The target was the head-tail adaptor protein.

Target sequence: MTALYGDTVTILRAGYLVDKYGNPTSQRDWANATRTPVSGVSVQPDVSTEATGDRGTITTGWRLFTPKGRDLDLLATDRVEFDGMALEVDGEIARYRVSGRVHHVEARLKRVTG

Starting binder sequence: GAIEIVKEQKEKLKEAENEEDIDEAIDNMFFGVLEEGLPYKLINKIHDAFRDNVFKNNGGNGEEGEIDIELTKEQAIEFADILLEILQ

Here is the predicted structure of the unmutated complex.
């Protein structure tokens, strides 16, 4: 039996590439991204039946969960490396709070395209 | 097991007298159930049920940012019943 929060990811955070005049471009500098390993999270397949009709389920992405009381320094513009995959945040990050304290964090992830 | 955890917390919810009691019961059943070695499909269903219950009762559906959990006793009991349905 594998512990639920036994996964480790690496969060990549990039600034922007600059042109020859030193002006920021619209492209992220992933080659020089800050890489932050984060352990003690859960990464699970994210499946949907709607794309296949009655053929069963397919994996459409991944879900990232934190344990009780655990915050996560993840931005919607970061990338996440997991199990040899380059992933990115799909949509918004849900940060649940209770009585002004962190309850847990959830994010949806998808493969980086391009 | 997971079902027994939810049933125990549901009984505690019936006796809850304040917000702290309600919040504790929710935490105990949500996090406690998730640590019972469930298959990933049930783990995902439980997270979906939590999100749906919180957003239904707090006026959001996956809105950006921080989401405050504030459930009444009755809303928390409803969540417990939804969990039992998923687990059975």
């Amino acid at each position: 039996m594998t512990a639920l929060y036994g996964d480790t990811v690496t969060i990549l955070r990039a600034g922007y590439l600059v042109d020859k005049y030193g002006n920021p471009t619209s492209q992220r500098d992933w080659a020089n991204a800050t890489r932050t390993p984060v352990s003690g999270v859960s990464v699970q397949p994210d499946v949907s039946t709607e794309a296949t009709g009655d053929r069963g389920t397919i994996t459409t992405g991944w879900r990232l969960f934190t344990p009780k009381g655990r915050d996560l320094d993840l931005l919607a513009t970061d990338r996440v490396e997991f199990d040899g995959m380059a992933l990115e945040v799909d949509g918004e990050i849900a940060r649940y709070r209770v009585s002004g304290r962190v309850h847990h964090v959830e994010a949806r992830l998808k493969r980086v395209t391009g | 097991g997971a079902i027994e955890i939810v049933k125990e917390q549901k009984e505690k919810l019936k006796e809850a007298e304040n917000e702290e009691d309600i919040d504790e019961a929710i935490d105990n059943m949500f996090f406690g159930v998730l640590e019972e070695g469930l298959p990933y499909k049930l783990i995902n269903k439980i997270h979906d049920a939590f999100r749906d219950n919180v957003f239904k009762n707090n006026g959001g559906n996956g809105e950006e940012g921080e989401i405050d959990i504030e459930l009444t006793k009755e809303q928390a009991i409803e969540f417990a019943d939804i969990l039992l349905e998923i687990l059975q």

All structures and binding outcomes described here were predicted by computation, and none was measured.

## Variant 1: Phe50Leu

The binder was changed in helix 3 by Phe50Leu, replacing a ring that had packed against the target's Tyr96, His103 and His104. The predicted outcome for binding was a large decline, and the starting design was kept.

Leucine only grazed the two histidines. Nearby, the binder's Phe31 lost target His104, and its His47 lost target Glu106. The short, branched side chain may have fitted poorly enough to unsettle its neighbours.

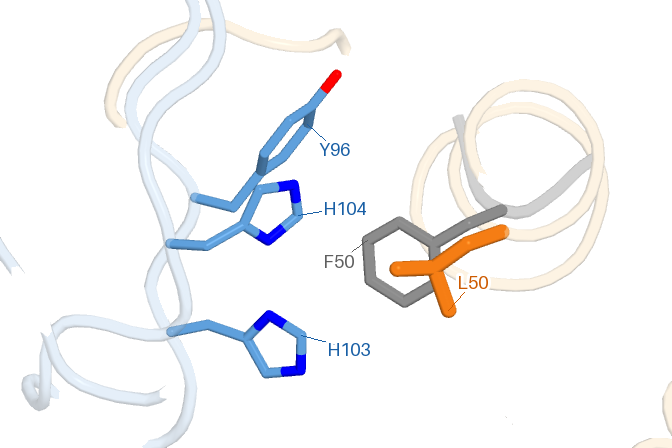
Phe50Leu beside target Tyr96, His103 and His104, with the old side chain gray, the new one orange and target residues blue. Only one of the repeated predictions is pictured each time, with dashes for its possible hydrogen bonds; the text goes by what most predictions agree on, which may be fewer bonds.

## Variant 2: Phe31Tyr/Gly62Asp

The binder's Phe31, in helix 2, had rested against target Lys68, His103 and His104, while Gly62 lay in a loop without lasting target contact. In the Phe31Tyr/Gly62Asp variant, predicted recognition of the target was far poorer than in the starting design.

Tyrosine hydrogen-bonded to target His103 but left His104, and Asp62 found no steady partner. The binder's Ile67 also lost its hold on target Ala94, Arg95 and Tyr96. Either mutation could have disturbed this strand pairing.

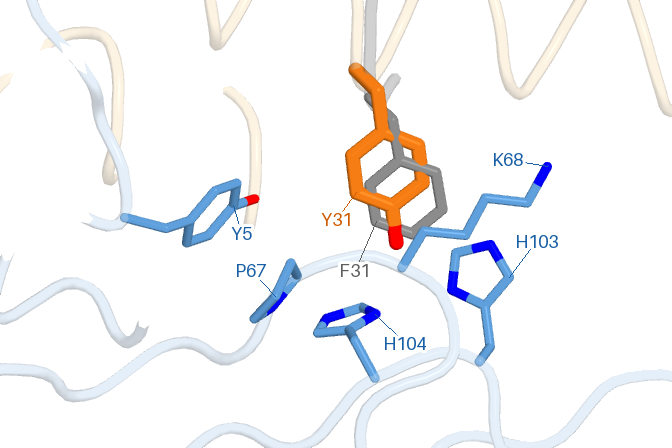
Phe31Tyr with target Lys68, His103 and His104.

## Variant 3: Asp68Tyr

Asp68, on the binder's strand, had only brushed target Arg97. With Asp68Tyr in place, the binder was predicted to bind much more loosely.

The ring lay against Arg97, but the binder's Ile69 stopped packing on that arginine, and its His47 lost target Glu106. A bulky aromatic group here probably displaced more useful contacts than it supplied.

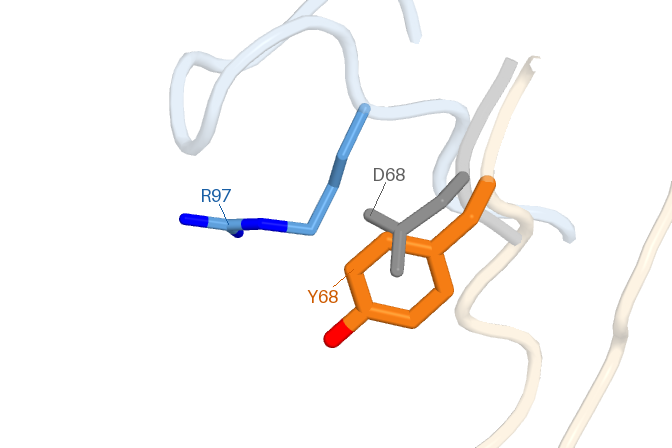
Asp68Tyr next to target Arg97.

## Variant 4: Asn44Gln

The binder was changed in helix 3 by Asn44Gln. The asparagine had hydrogen-bonded to the backbone of target Pro45. The predicted outcome for binding was an improvement, and this became the best design so far.

Glutamine kept that bond, added hydrogen bonds to the target's own Gln44 and the backbone of its Val47, and packed against target Val47, Arg63 and Phe65. The extra methylene probably let the same amide group reach partners that had been too distant.

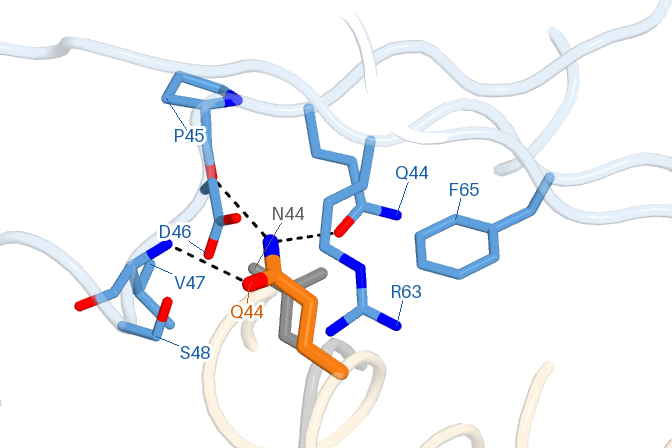
Asn44Gln among target Gln44, Pro45, Val47, Arg63 and Phe65.

## Variant 5: Phe50Met/Asn53His

Both positions lay in the binder's helix 3, where Phe50 had packed on target Tyr96, His103 and His104, and Asn53 had no stable contact. In the Phe50Met/Asn53His variant, predicted recognition was improved over the best design so far, and both mutations were carried forward with Asn44Gln.

Met50 only skimmed target His103, and His53 made no steady contact. However, the binder's Ile67 regained target Ala94, and its Ile69 regained Tyr96 and His103, contacts lost in variant 4. Flexible methionine may have let the strand settle in a way leucine had not, although neither mutation was tested alone.

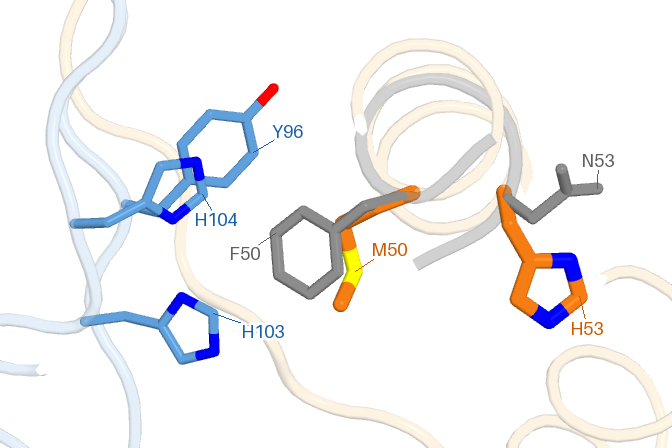
Phe50Met/Asn53His with target Tyr96, His103 and His104.

## Variant 6: Lys41Glu

The binder's Lys41, in helix 3, had made only glancing contact with target Val47. With Lys41Glu in place, the binder was expected to bind about as before, and the mutation was not kept.

Glutamate touched Val47 just as lightly. Reversing the charge probably mattered little because neither side chain had a charged partner on the target.

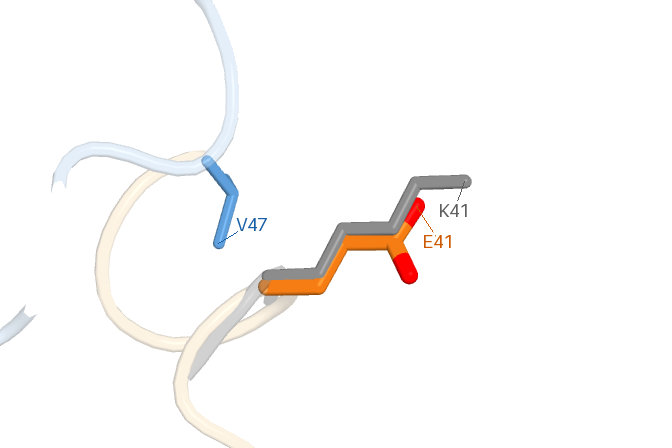
Lys41Glu near target Val47.

## Variant 7: Glu63Lys

The binder was changed by Glu63Lys, at a loop position that had lightly touched target Glu92. The predicted outcome for binding was essentially no change, so the best design stood.

Lysine might have paired with Glu92, but it formed no lasting contact, and the binder's Glu64 moved near that like charge. The loop seemed to offer little grip here.

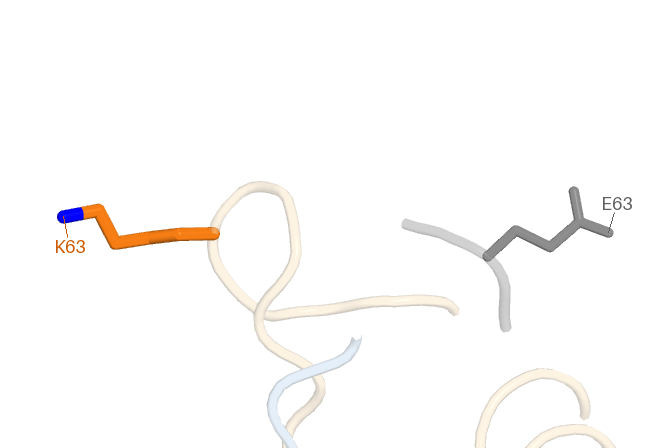
Glu63Lys, with the old binder laid onto the new pose and no target residue close enough to draw.

## Variant 8: Glu64Met

Glu64, in the same binder loop, had grazed target Ile93. In the Glu64Met variant, predicted recognition was about equal to that of the best design so far, which was retained.

Methionine merely brushed target Glu92. A hydrophobic side chain generally helps when it can be buried, and this one apparently found nowhere to sit.

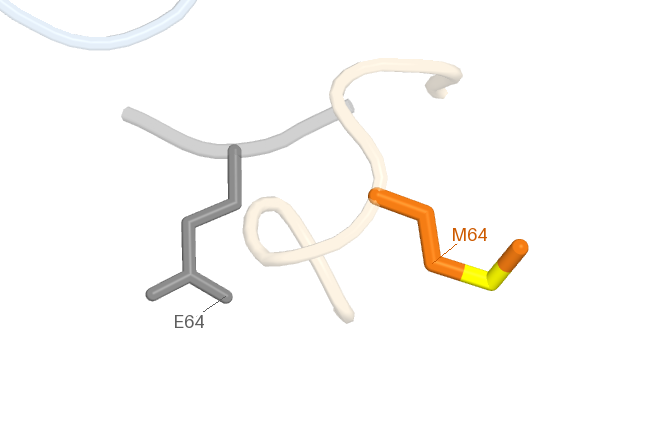
Glu64Met, with the old binder superimposed on the new pose and no target residue near enough to show.

## Variant 9: Glu63Arg/Asp68Gly

The binder's Glu63 had been at the fringe of target Glu92, while its Asp68 by now formed a salt bridge with target Arg97. With Glu63Arg/Asp68Gly in place, the binder was predicted to bind much as before, and neither mutation was kept.

Arg63 of the binder found no steady partner, and Gly68 scarcely met Arg97. The salt bridge therefore looked dispensable, and removing this side chain seemed easier to tolerate than enlarging it to tyrosine.

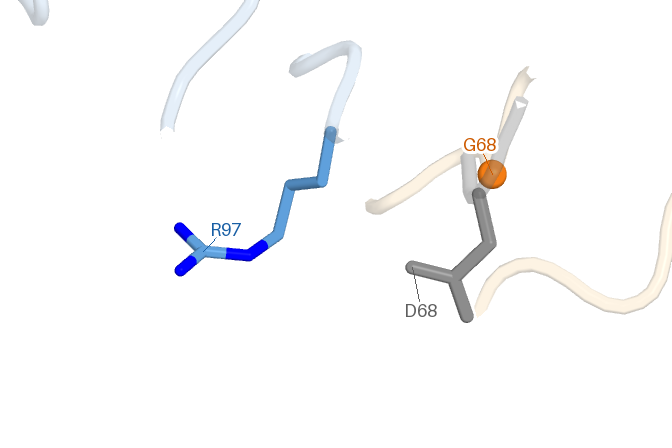
Asp68Gly beside target Arg97.

## Variant 10: Asp27Gly/Phe30Met

The binder was changed in helix 2 by Asp27Gly/Phe30Met. Asp27 had formed a salt bridge with target Arg101 and a hydrogen bond with His103, and Phe30 had packed on target His103 and His104. The predicted outcome for binding was a large decline.

Glycine lost the polar bonds, and methionine only grazed the histidines. Glycine also tends to destabilize helices. The pair probably loosened this helix's hold on the target, though each mutation's share was unknown.

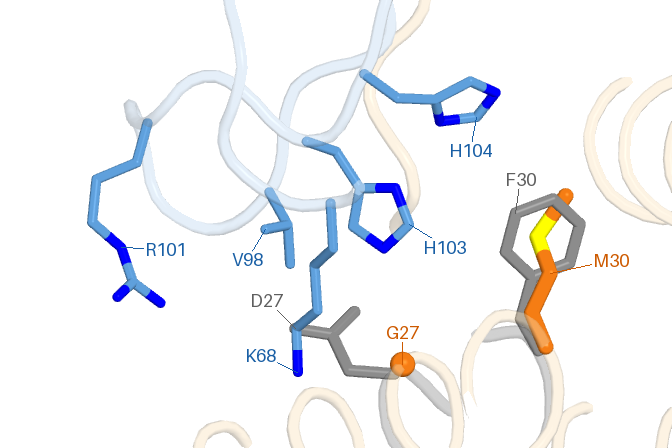
Asp27Gly/Phe30Met with target Arg101, His103 and His104.

## Variant 11: Lys41His/Glu66Asp

The binder's Lys41 had skimmed target Val47, and its strand residue Glu66 had lain against target Arg97 in a salt bridge. In the Lys41His/Glu66Asp variant, predicted recognition roughly matched that of the best design so far, which stayed in place.

His41 packed on Val47, while the shorter Asp66 lost the salt bridge and only brushed target Arg95 and Arg97. The two effects may have cancelled, or both may have been minor.

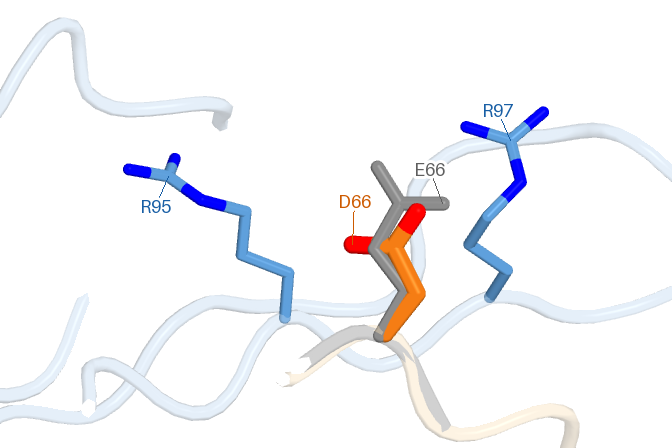
Glu66Asp near target Arg95 and Arg97.

## Variant 12: Glu64Asn/Glu66Leu

These mutations replaced the binder's Glu64, which had grazed target Ile93, and Glu66, a partner of target Arg97. With Glu64Asn/Glu66Leu in place, the binder was expected to bind about as tightly as before, and the pair was set aside.

Asn64 lightly touched target Glu92, and Leu66 packed against target Arg95. Position 66 apparently did not need a negative charge.

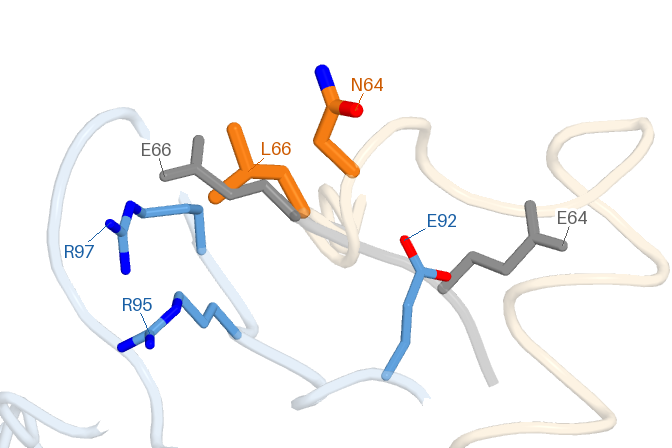
Glu64Asn/Glu66Leu with target Glu92, Arg95 and Arg97.

## Variant 13: Glu66Gln

The binder was changed by Glu66Gln, which removed the charge that had paired with target Arg97 while preserving side-chain length. The predicted outcome for binding was no appreciable change, and the best design stood.

Glutamine had only faint contact with target Arg95 and Arg97. Made alone, this mutation gave clearer evidence that the salt bridge contributed little, perhaps because backbone hydrogen bonds already held the strand.

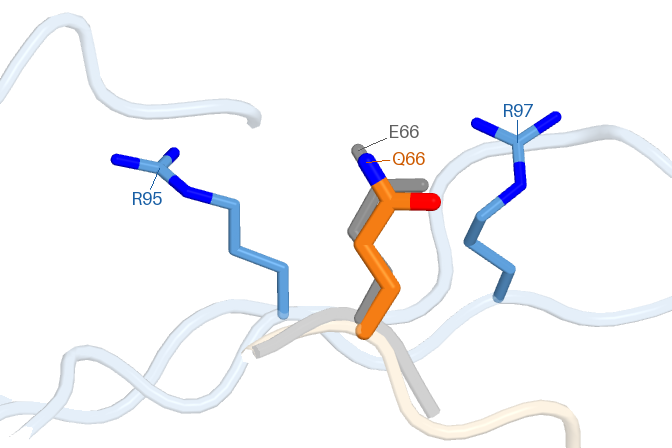
Glu66Gln alongside target Arg95 and Arg97.

## Variant 14: Phe31Asp/Asp48Gln

The binder's Phe31 had packed on target Lys68, His103 and His104, and its Asp48, in helix 3, had formed a salt bridge with target Arg63. In the Phe31Asp/Asp48Gln variant, predicted recognition was far poorer than in the best design so far.

Asp31 paired with Lys68 but left both histidines, and Gln48 made no steady contact. The binder's Asp27 also lost its bonds to target Arg101 and His103. New salt bridges, including one from binder Arg51 to target Glu106, apparently could not offset these losses, which could not be assigned to one mutation.

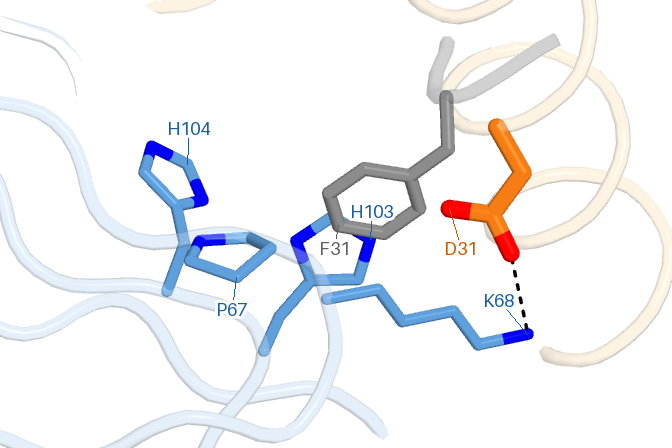
Phe31Asp with target Lys68, His103 and His104.

## Variant 15: Gln44Tyr/His47Ile

The binder's Gln44 had hydrogen-bonded to target Gln44, Pro45 and Val47, and its helix neighbour His47 had packed on target Phe65, His104 and Glu106. With Gln44Tyr/His47Ile in place, the binder was predicted to bind far more loosely.

Tyrosine bonded to the target backbone from Gln44 to Asp46 but gave up Val47 and Phe65, while isoleucine retained only Phe65. The binder's Asp27 also lost its salt bridge to target Arg101. Either new shape may have shifted the binder's seating.

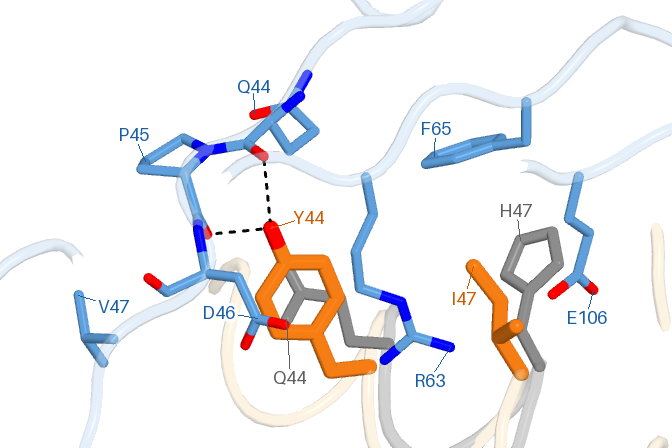
Gln44Tyr/His47Ile among target Gln44, Pro45, Asp46, Val47, Phe65 and Glu106.

## Variant 16: Gln44Asn/Asp68Phe

The binder was changed by Gln44Asn/Asp68Phe, replacing the glutamine bonded to target Gln44, Pro45 and Val47 and the aspartate paired with target Arg97. The predicted outcome for binding was a decline.

Asparagine kept only the bond to the Pro45 backbone, and phenylalanine packed on Arg97 without a salt bridge. Both may have contributed, since earlier single mutations had favored glutamine at 44 and disfavored a ring at 68.

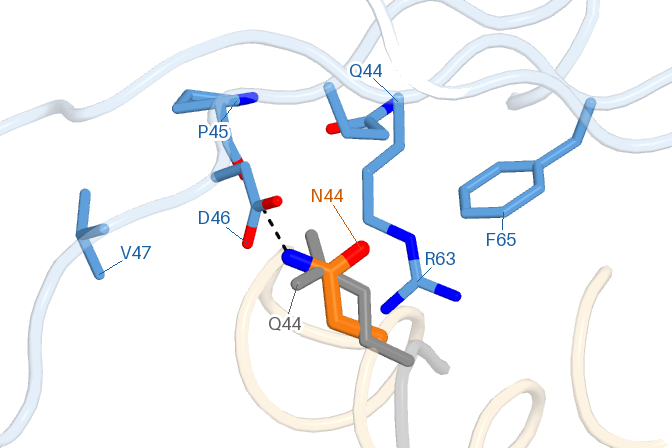
Gln44Asn with target Gln44, Pro45, Val47, Arg63 and Phe65.

## The final design

The best design overall was variant 5, carrying Asn44Gln/Phe50Met/Asn53His. It was predicted to bind far better than the starting design, with a confidently modelled interface.

Final binder sequence: GAIEIVKEQKEKLKEAENEEDIDEAIDNMFFGVLEEGLPYKLIQKIHDAMRDHVFKNNGGNGEEGEIDIELTKEQAIEFADILLEILQ

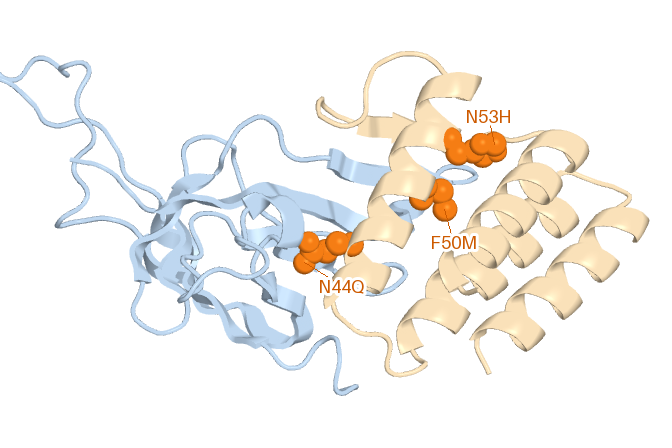
The final complex, with the target pale blue, the binder pale orange and side chains that differ from the start as orange spheres.

## What the predictions favored

In helix 3, the predictions favored glutamine at binder position 44, long enough to bond to target Gln44, Pro45 and Val47 while packing on Phe65. Beside it, the best design kept His47 against target Phe65, His104 and Glu106, and Asp48 paired with target Arg63. Methionine at 50 was favored together with histidine at 53.

In helix 2, they favored an acidic Asp27 facing target Arg101 and His103, and phenylalanines at 30 and 31 covering target His103 and His104. The evidence for positions 27, 30, 31, 47 and 48 came only from paired mutations, so their individual importance remained uncertain.

The binder's Ile67 and Ile69, never mutated, joined the target's Arg95 to Arg97 strand through backbone hydrogen bonds and packed on its Tyr96. Binder positions 41, 63, 64 and 66 tolerated every substitution tried, with no predicted gain.

The predictions argued against leucine at binder position 50, aromatic rings at 68, and changes that traded the snug fit of helices 2 and 3 for a new hydrogen bond or salt bridge.